# Binding a helical face of a DNA starvation protein

A tryptophan, flanked by a methionine and a lysine, is the landmark of this site on the DNA starvation/stationary phase protection protein from Thalassobaculum sp. A 93-residue minibinder meets the site with its third and fourth helices. Every structure and binding effect here is a model's prediction, not an experimental finding.

Target sequence: MTRNTDPVVKALEQALADTFALALKTQTYHWNVVGPNFYGLHNLFEEQYTDGFAAVDELAERIRALDAPAPGGLAAFKEIAQIADPKNGIDAKGMIDDLIDSNETISKSLKAGVETAEENRDPSTADMLTARVTVHDKATWMLRSLRG

Starting binder: SDDDRFLELQRRKGLMTDEELAEYYSARPDSKRGRRRKRRILRKVDKRALKRFKRRFDKLRKEHPDDEEARLEVFLEAAKHFRQIMAILRKFQ

In silico complex, binder last:
Amino acid sequence: MTRNTDPVVKALEQALADTFALALKTQTYHWNVVGPNFYGLHNLFEEQYTDGFAAVDELAERIRALDAPAPGGLAAFKEIAQIADPKNGIDAKGMIDDLIDSNETISKSLKAGVETAEENRDPSTADMLTARVTVHDKATWMLRSLRG
Amino acid sequence: SDDDRFLELQRRKGLMTDEELAEYYSARPDSKRGRRRKRRILRKVDKRALKRFKRRFDKLRKEHPDDEEARLEVFLEAAKHFRQIMAILRKFQ
């Protein structure tokens, strides 16, 4: 049994793992955020991770459409993902800062994936990854604006 | 449907033209070309909405710099809007 080395599949695996890790991190901060802006942040994080988890399924289905196994499991995602686990014992400002860094990291990686898909004549994957770039850039705009 | 109500709201707000709404519904969802055309229209609406939300945020920051709750309410509205449009876009990937 051999691992798939298709560059487009590799780009989608990176996007999948990072999207899952970021969605889980955002959901963790949704559970734990406190302070004067609790209600707004609680609901904003929910909107963001809800989109993220929907995208996980979409990315995995694209990998399967390319006739490759979709990776899964906490160990596999941890190994692939560039997005770190949530930080413990931090306040809302720290959560926002960590989410900014994470959204910028995944946006940069997704842009590289778009280029890979274009170079390999896969416009469907390029379009899907471009849509994800837009989502993360909007999240960064909102989070940076909240940071003040 | 929820999608139809959302799109009609965009038209009423001036984020989607009557011509774009007509084109959206005439594009076939079961063809690759039709799905691409629907996505293109939705992306235009998305870009216009983002610009309008940014303008509303900038105005609130300038006119009410101490009102963090008002700014956060704009972002919650924006996040809900962006998730709705992404959910529609996914149907035509």

Each step mutates the parent sequence, meaning the best binder so far.

## Helix 4 and the hydrophobic patch

Step 1 makes L76->V in the binder's helix 4, and the prediction is an improvement. Leucine packs against target N43, while valine also meets G40 and L44. The shorter, branched side chain probably sits more snugly against the target helix. V76 joins the parent sequence.

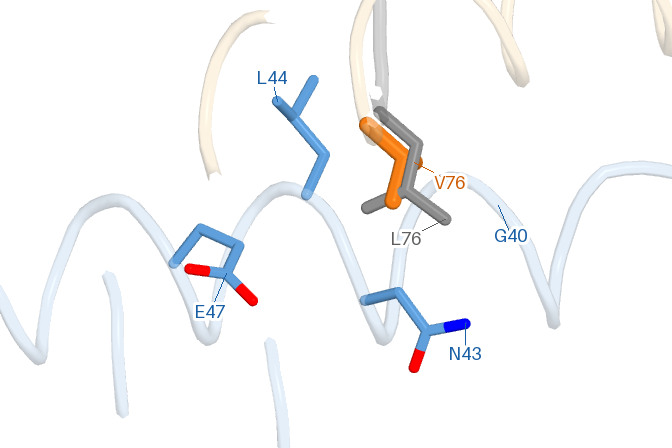
L76->V beside target G40, N43, L44 and E47, with the old side chain gray, the new one orange and target residues blue. In every panel, a dashed line is a polar contact in that particular model; some don't hold up in repeat predictions, and the text doesn't count them.

Where step 2 makes E68->Q, earlier in helix 4, predicted affinity is preserved. Glutamate hydrogen-bonds to target N37; glutamine rests against that loop residue and bonds to the backbone of L146. The charge seems dispensable, but with no gain, E68 stays.

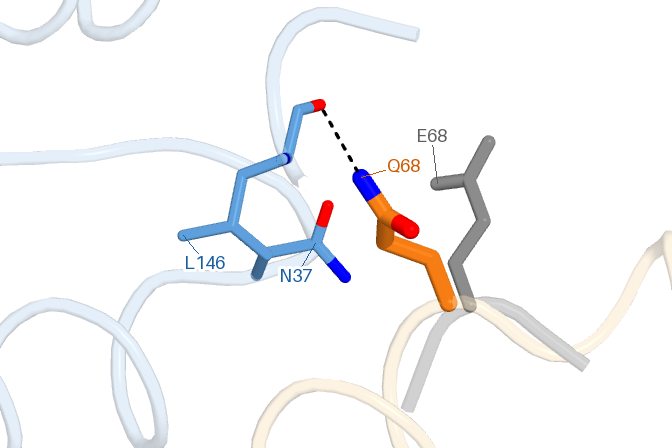
E68->Q with target N37 and L146.

What F75->G does to modelled binding in step 3 is weaken it. This helix 4 phenylalanine covers target W141, M142, S145 and L146, whereas glycine only grazes L44 and M142. Losing the ring likely uncovers a hydrophobic patch, and glycine also favors helices poorly. F75 is retained.

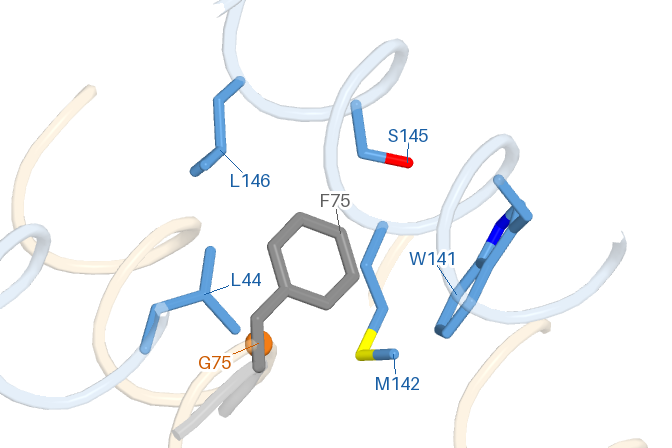
F75->G with target L44, W141, M142, S145 and L146.

The step 4 binder, bearing F75->G and V76->T, is predicted to engage the target far less tightly than the parent sequence. Glycine again gives little contact, and threonine trades valine's packing for a brush with target L146. The pose shifts: binder F53, F57 and A78 gain contact with target W141, while R39 and R43 lose their salt bridges to target D127 and E68 its bond to N37. A polar group beside the gap plausibly compounds the damage. Both mutations are dropped.

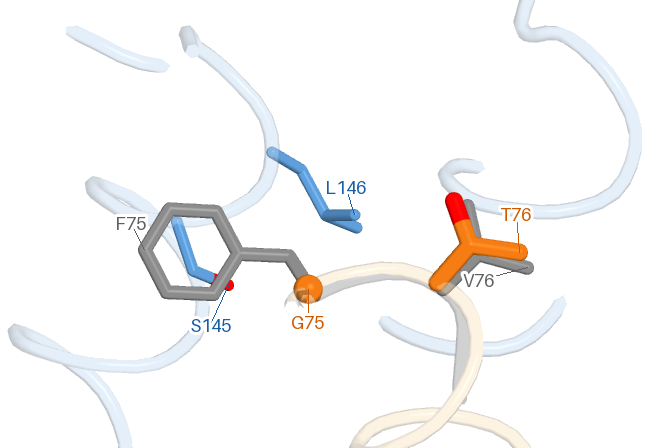
F75->G and V76->T with target S145 and L146, the old binder overlaid on the new pose.

Step 5, F82->Q in helix 4, amounts to a neutral change in the model. The ring lies on target K138 and M142; glutamine keeps K138 and reaches V135 instead. The new contact may offset the old, and the parent sequence stands.

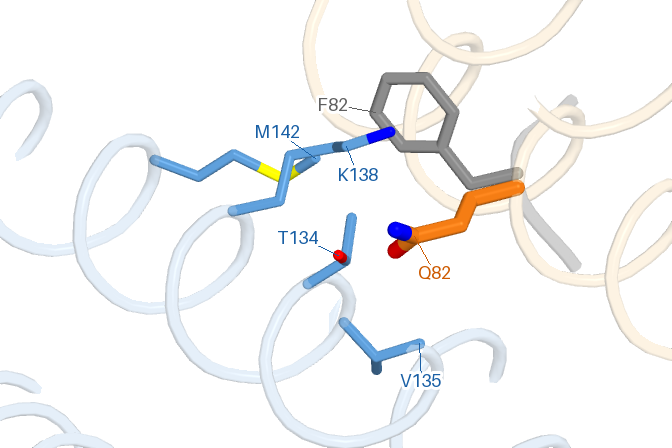
F82->Q with target T134, V135, K138 and M142.

With L72->I in step 6, computed affinity holds level. Both isomers pack from helix 4 against target N37, G40, L41 and L146, so either branching pattern appears to fit. L72 stays.

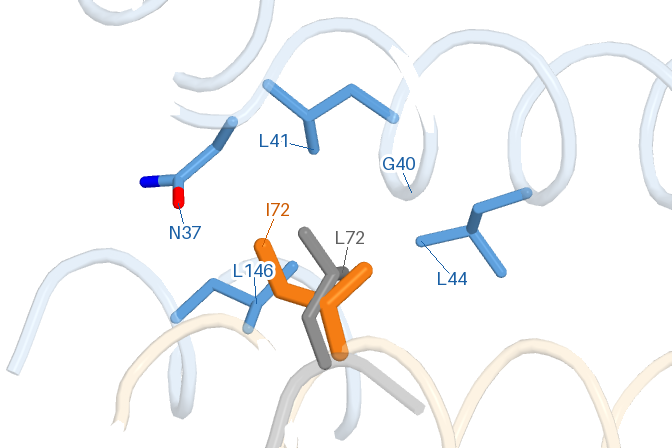
L72->I with target N37, G40, L41, L44 and L146.

Step 7 pairs F75->L with L89->R, which together strengthen predicted binding. Leucine covers the same target residues as phenylalanine, suggesting that the patch needs hydrophobic bulk but no ring. Near the end of helix 4, L89 has no stable partner, whereas arginine forms a salt bridge with target D127. Binder Q93 loses a hydrogen bond to target E58. The credit cannot be divided, and both mutations enter the parent sequence.

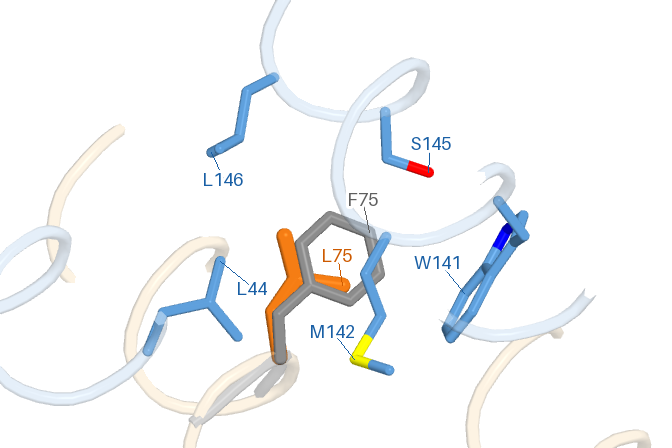
F75->L with target L44, W141, M142, S145 and L146.

## Helix 3 and the charged flanks

Carrying L50->F and K80->R, the step 8 binder is expected to hold the target as tightly as the parent sequence. In helix 3, phenylalanine packs on target K138 and W141 just as leucine does. In helix 4, arginine adds a salt bridge to lysine's contact with target E47, perhaps too exposed to water to be worth much. Neither is kept.

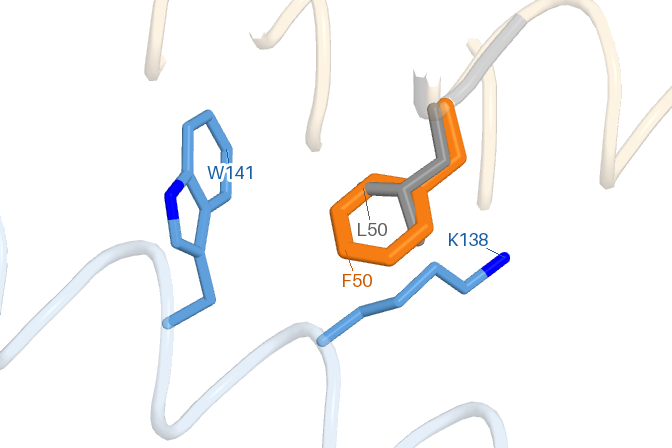
L50->F with target K138 and W141.

Step 9 combines D46->Y and K54->R in helix 3, a predicted setback. Aspartate's salt bridge to target K138 gives way to tyrosine packing on T134 and K138. Arginine, like lysine, lies against target W141. The lost charge pair is the likelier cause, though the mutations are not separated here. Both are discarded.

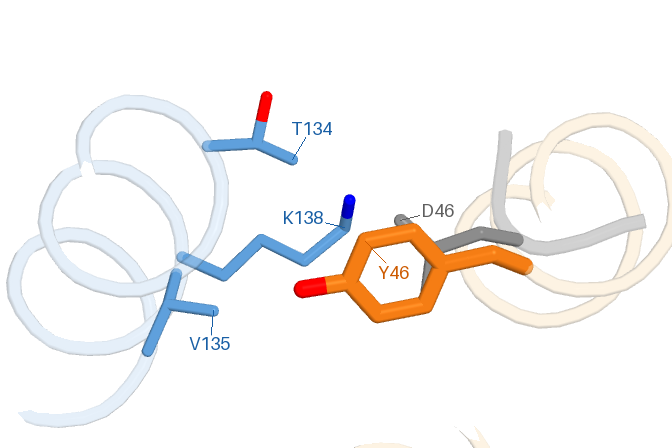
D46->Y with target T134, V135 and K138.

Where step 10 introduces F53->M in helix 3, modelled affinity is unchanged. Either side chain only skims target W141, so there is probably little to gain or lose. F53 remains.

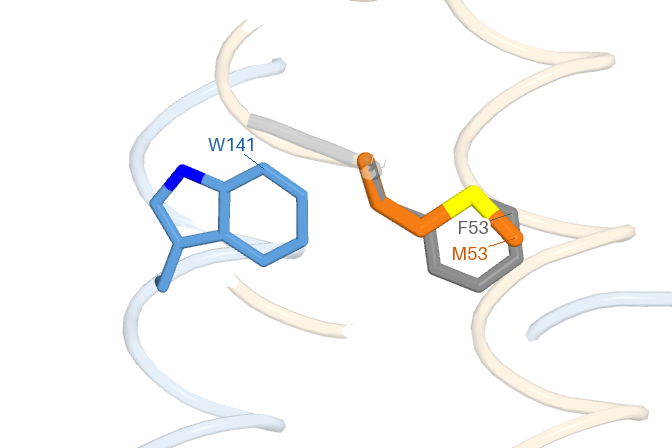
F53->M with target W141.

K80->Y, in step 11, leaves predicted binding as it is. Tyrosine leans on target E47 as lysine does, and binder R89 gains a hydrogen bond to the backbone of target D127. Position 80 apparently needs no positive charge, but the parent sequence keeps lysine.

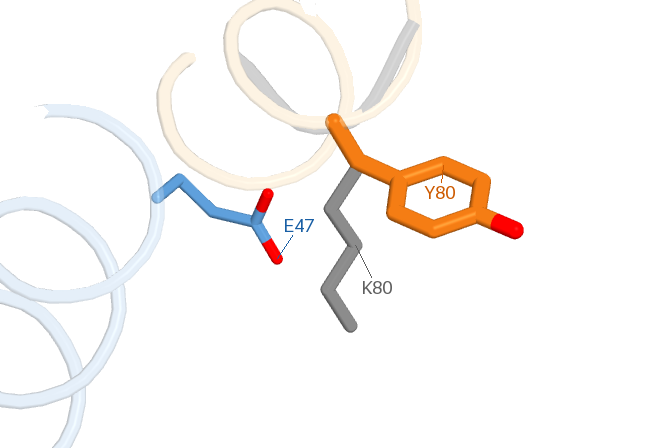
K80->Y with target E47.

## The middle of helix 4

The binder with A78->G and R83->I, in step 12, is predicted to bind less tightly than the parent sequence. Alanine grazes target W141, and glycine grazes M142. Arginine packs along target E47, T50 and D51 and forms a salt bridge with E47; isoleucine loses that bridge and T50. A hydrophobic group likely suits this acidic stretch poorly, though glycine may also loosen the helix. Neither mutation is adopted.

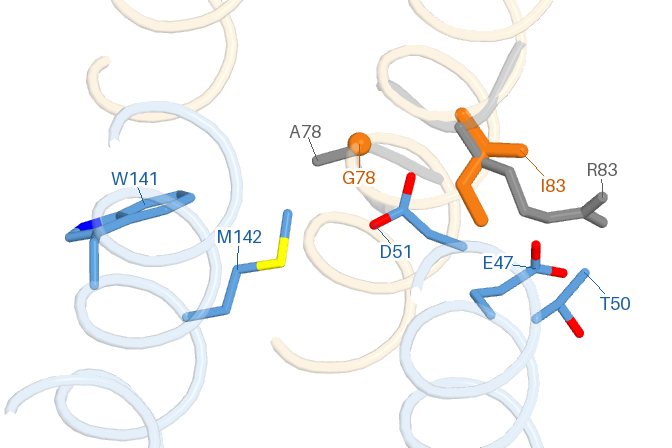
R83->I and A78->G with target E47, T50, D51, W141 and M142.

Step 13, F82->L with R83->P, is a large predicted setback. The model cannot place this binder reliably, so there are no new contacts to compare with those of F82 on target K138 and M142 or R83 around E47. Proline is the natural suspect, since it removes the charge and interrupts helical hydrogen bonding, but leucine's share is unknown. Both are rejected.

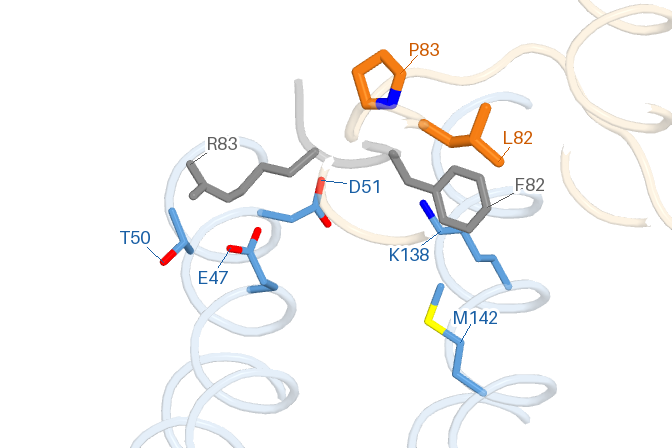
F82->L and R83->P with target E47, T50, D51, K138 and M142.

With M86->Q in step 14, expected affinity is maintained. One turn further along helix 4, methionine touches target A131, and glutamine touches V135 instead. A flexible polar chain seems to serve equally well, and M86 stays.

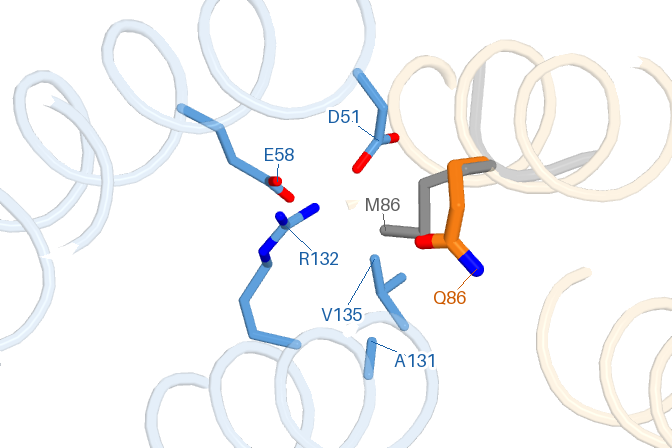
M86->Q with target D51, E58, A131, R132 and V135.

## Around target K138 and W141

In step 15, D46->H weakens computed binding. Histidine still rests against target K138 but, being mostly uncharged, does not replace the salt bridge. This single mutation agrees with step 9 and suggests that the negative charge matters. D46 is retained.

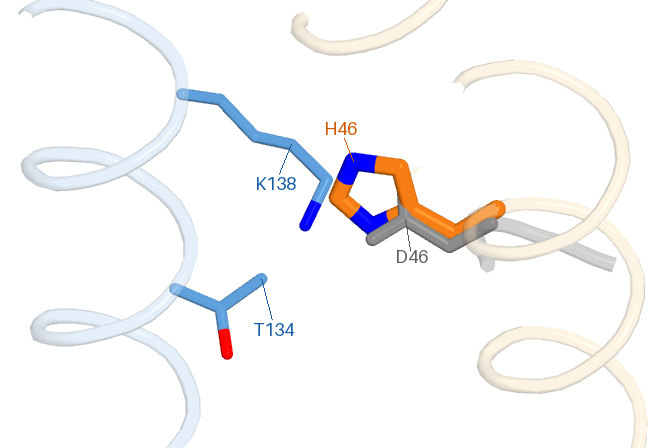
D46->H with target T134 and K138.

Bearing R43->Y and F82->Q, the step 16 binder matches the parent sequence in predicted affinity. In helix 3, tyrosine gives up arginine's salt bridge to target D127 and only brushes T134. Glutamine again exchanges target M142 for V135. Binder R39 and R89 still pair with D127, which may make R43 redundant. Neither mutation goes forward.

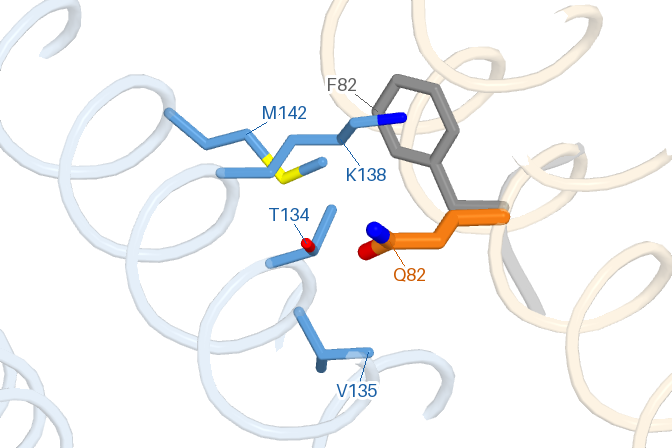
F82->Q with target T134, V135, K138 and M142.

Step 17 brings A79->L and R89->N into helix 4, and the computed result is a major setback. Leucine meets target E47 and M142, as alanine does, but neighboring contacts suffer: binder L75 leaves target S145, and V76 leaves G40. Asparagine loses arginine's salt bridge to target D127 and finds no lasting partner. Crowding at 79 and the missing charge could both contribute. Both mutations are dropped.

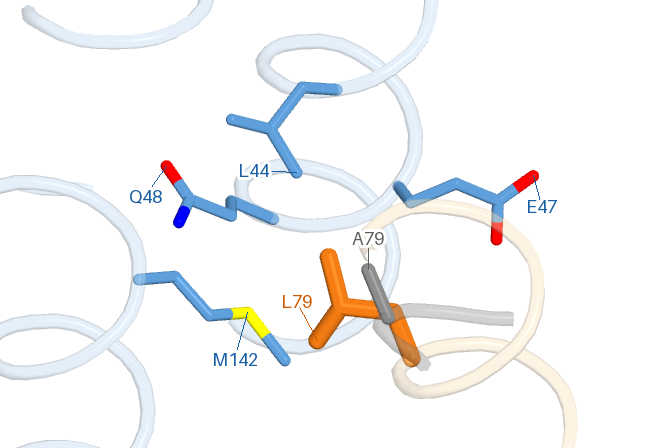
A79->L with target L44, E47, Q48 and M142.

Where step 18 makes F57->I in helix 3, predicted affinity is preserved. Phenylalanine packs on target S145 and isoleucine on W141, while binder R61 and R71 gain hydrogen bonds to the S145 backbone. These exchanges appear to balance, and F57 stays.

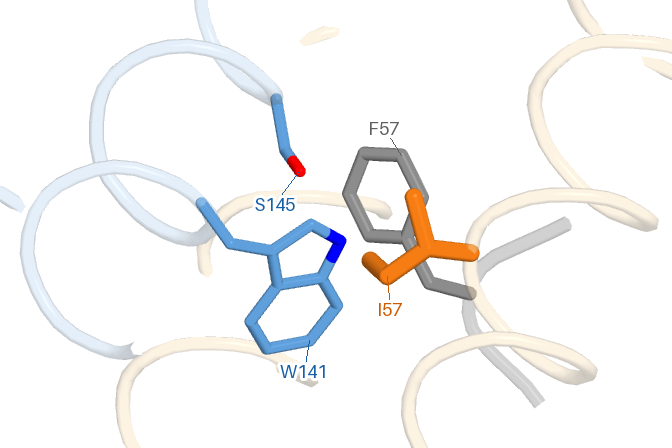
F57->I with target W141 and S145.

## The whole interface

The best design carries L76->V, F75->L and L89->R. It is predicted to bind better than the starting binder, with a confidently modelled interface.

Final binder: SDDDRFLELQRRKGLMTDEELAEYYSARPDSKRGRRRKRRILRKVDKRALKRFKRRFDKLRKEHPDDEEARLEVLVEAAKHFRQIMAIRRKFQ

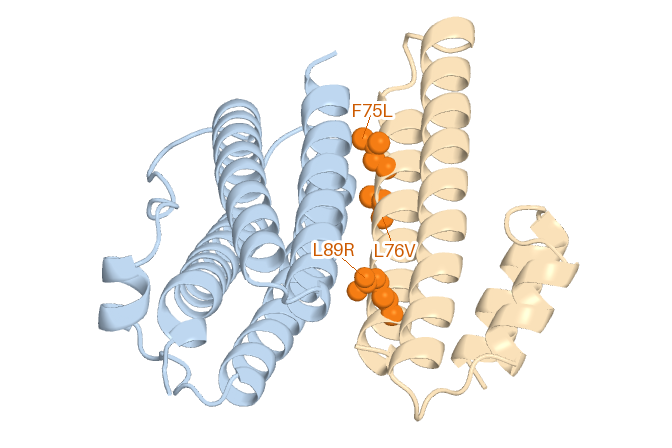
The final complex, with the target pale blue, the binder pale orange and side chains that differ from the start shown as orange spheres.

The predictions favor a hydrophobic core on the binder's helix 4: leucine or phenylalanine at 75 over target W141, M142 and L146, valine at 76 against G40 and L44, and leucine or isoleucine at 72. Alanine at 79 is the safer choice, although leucine is tried only alongside another mutation.

Around that core, they favor complementary charges. Binder D46 facing target K138 has the clearest support, while R83 facing E47 and R89 facing D127 are supported only by paired mutations. Binder positions 43, 50, 53, 57, 68, 80, 82 and 86 tolerate substitution without a predicted gain. The changes to avoid are glycine at 75, especially with threonine at 76, loss of the acid at 46, and probably proline or a hydrophobic replacement at 83.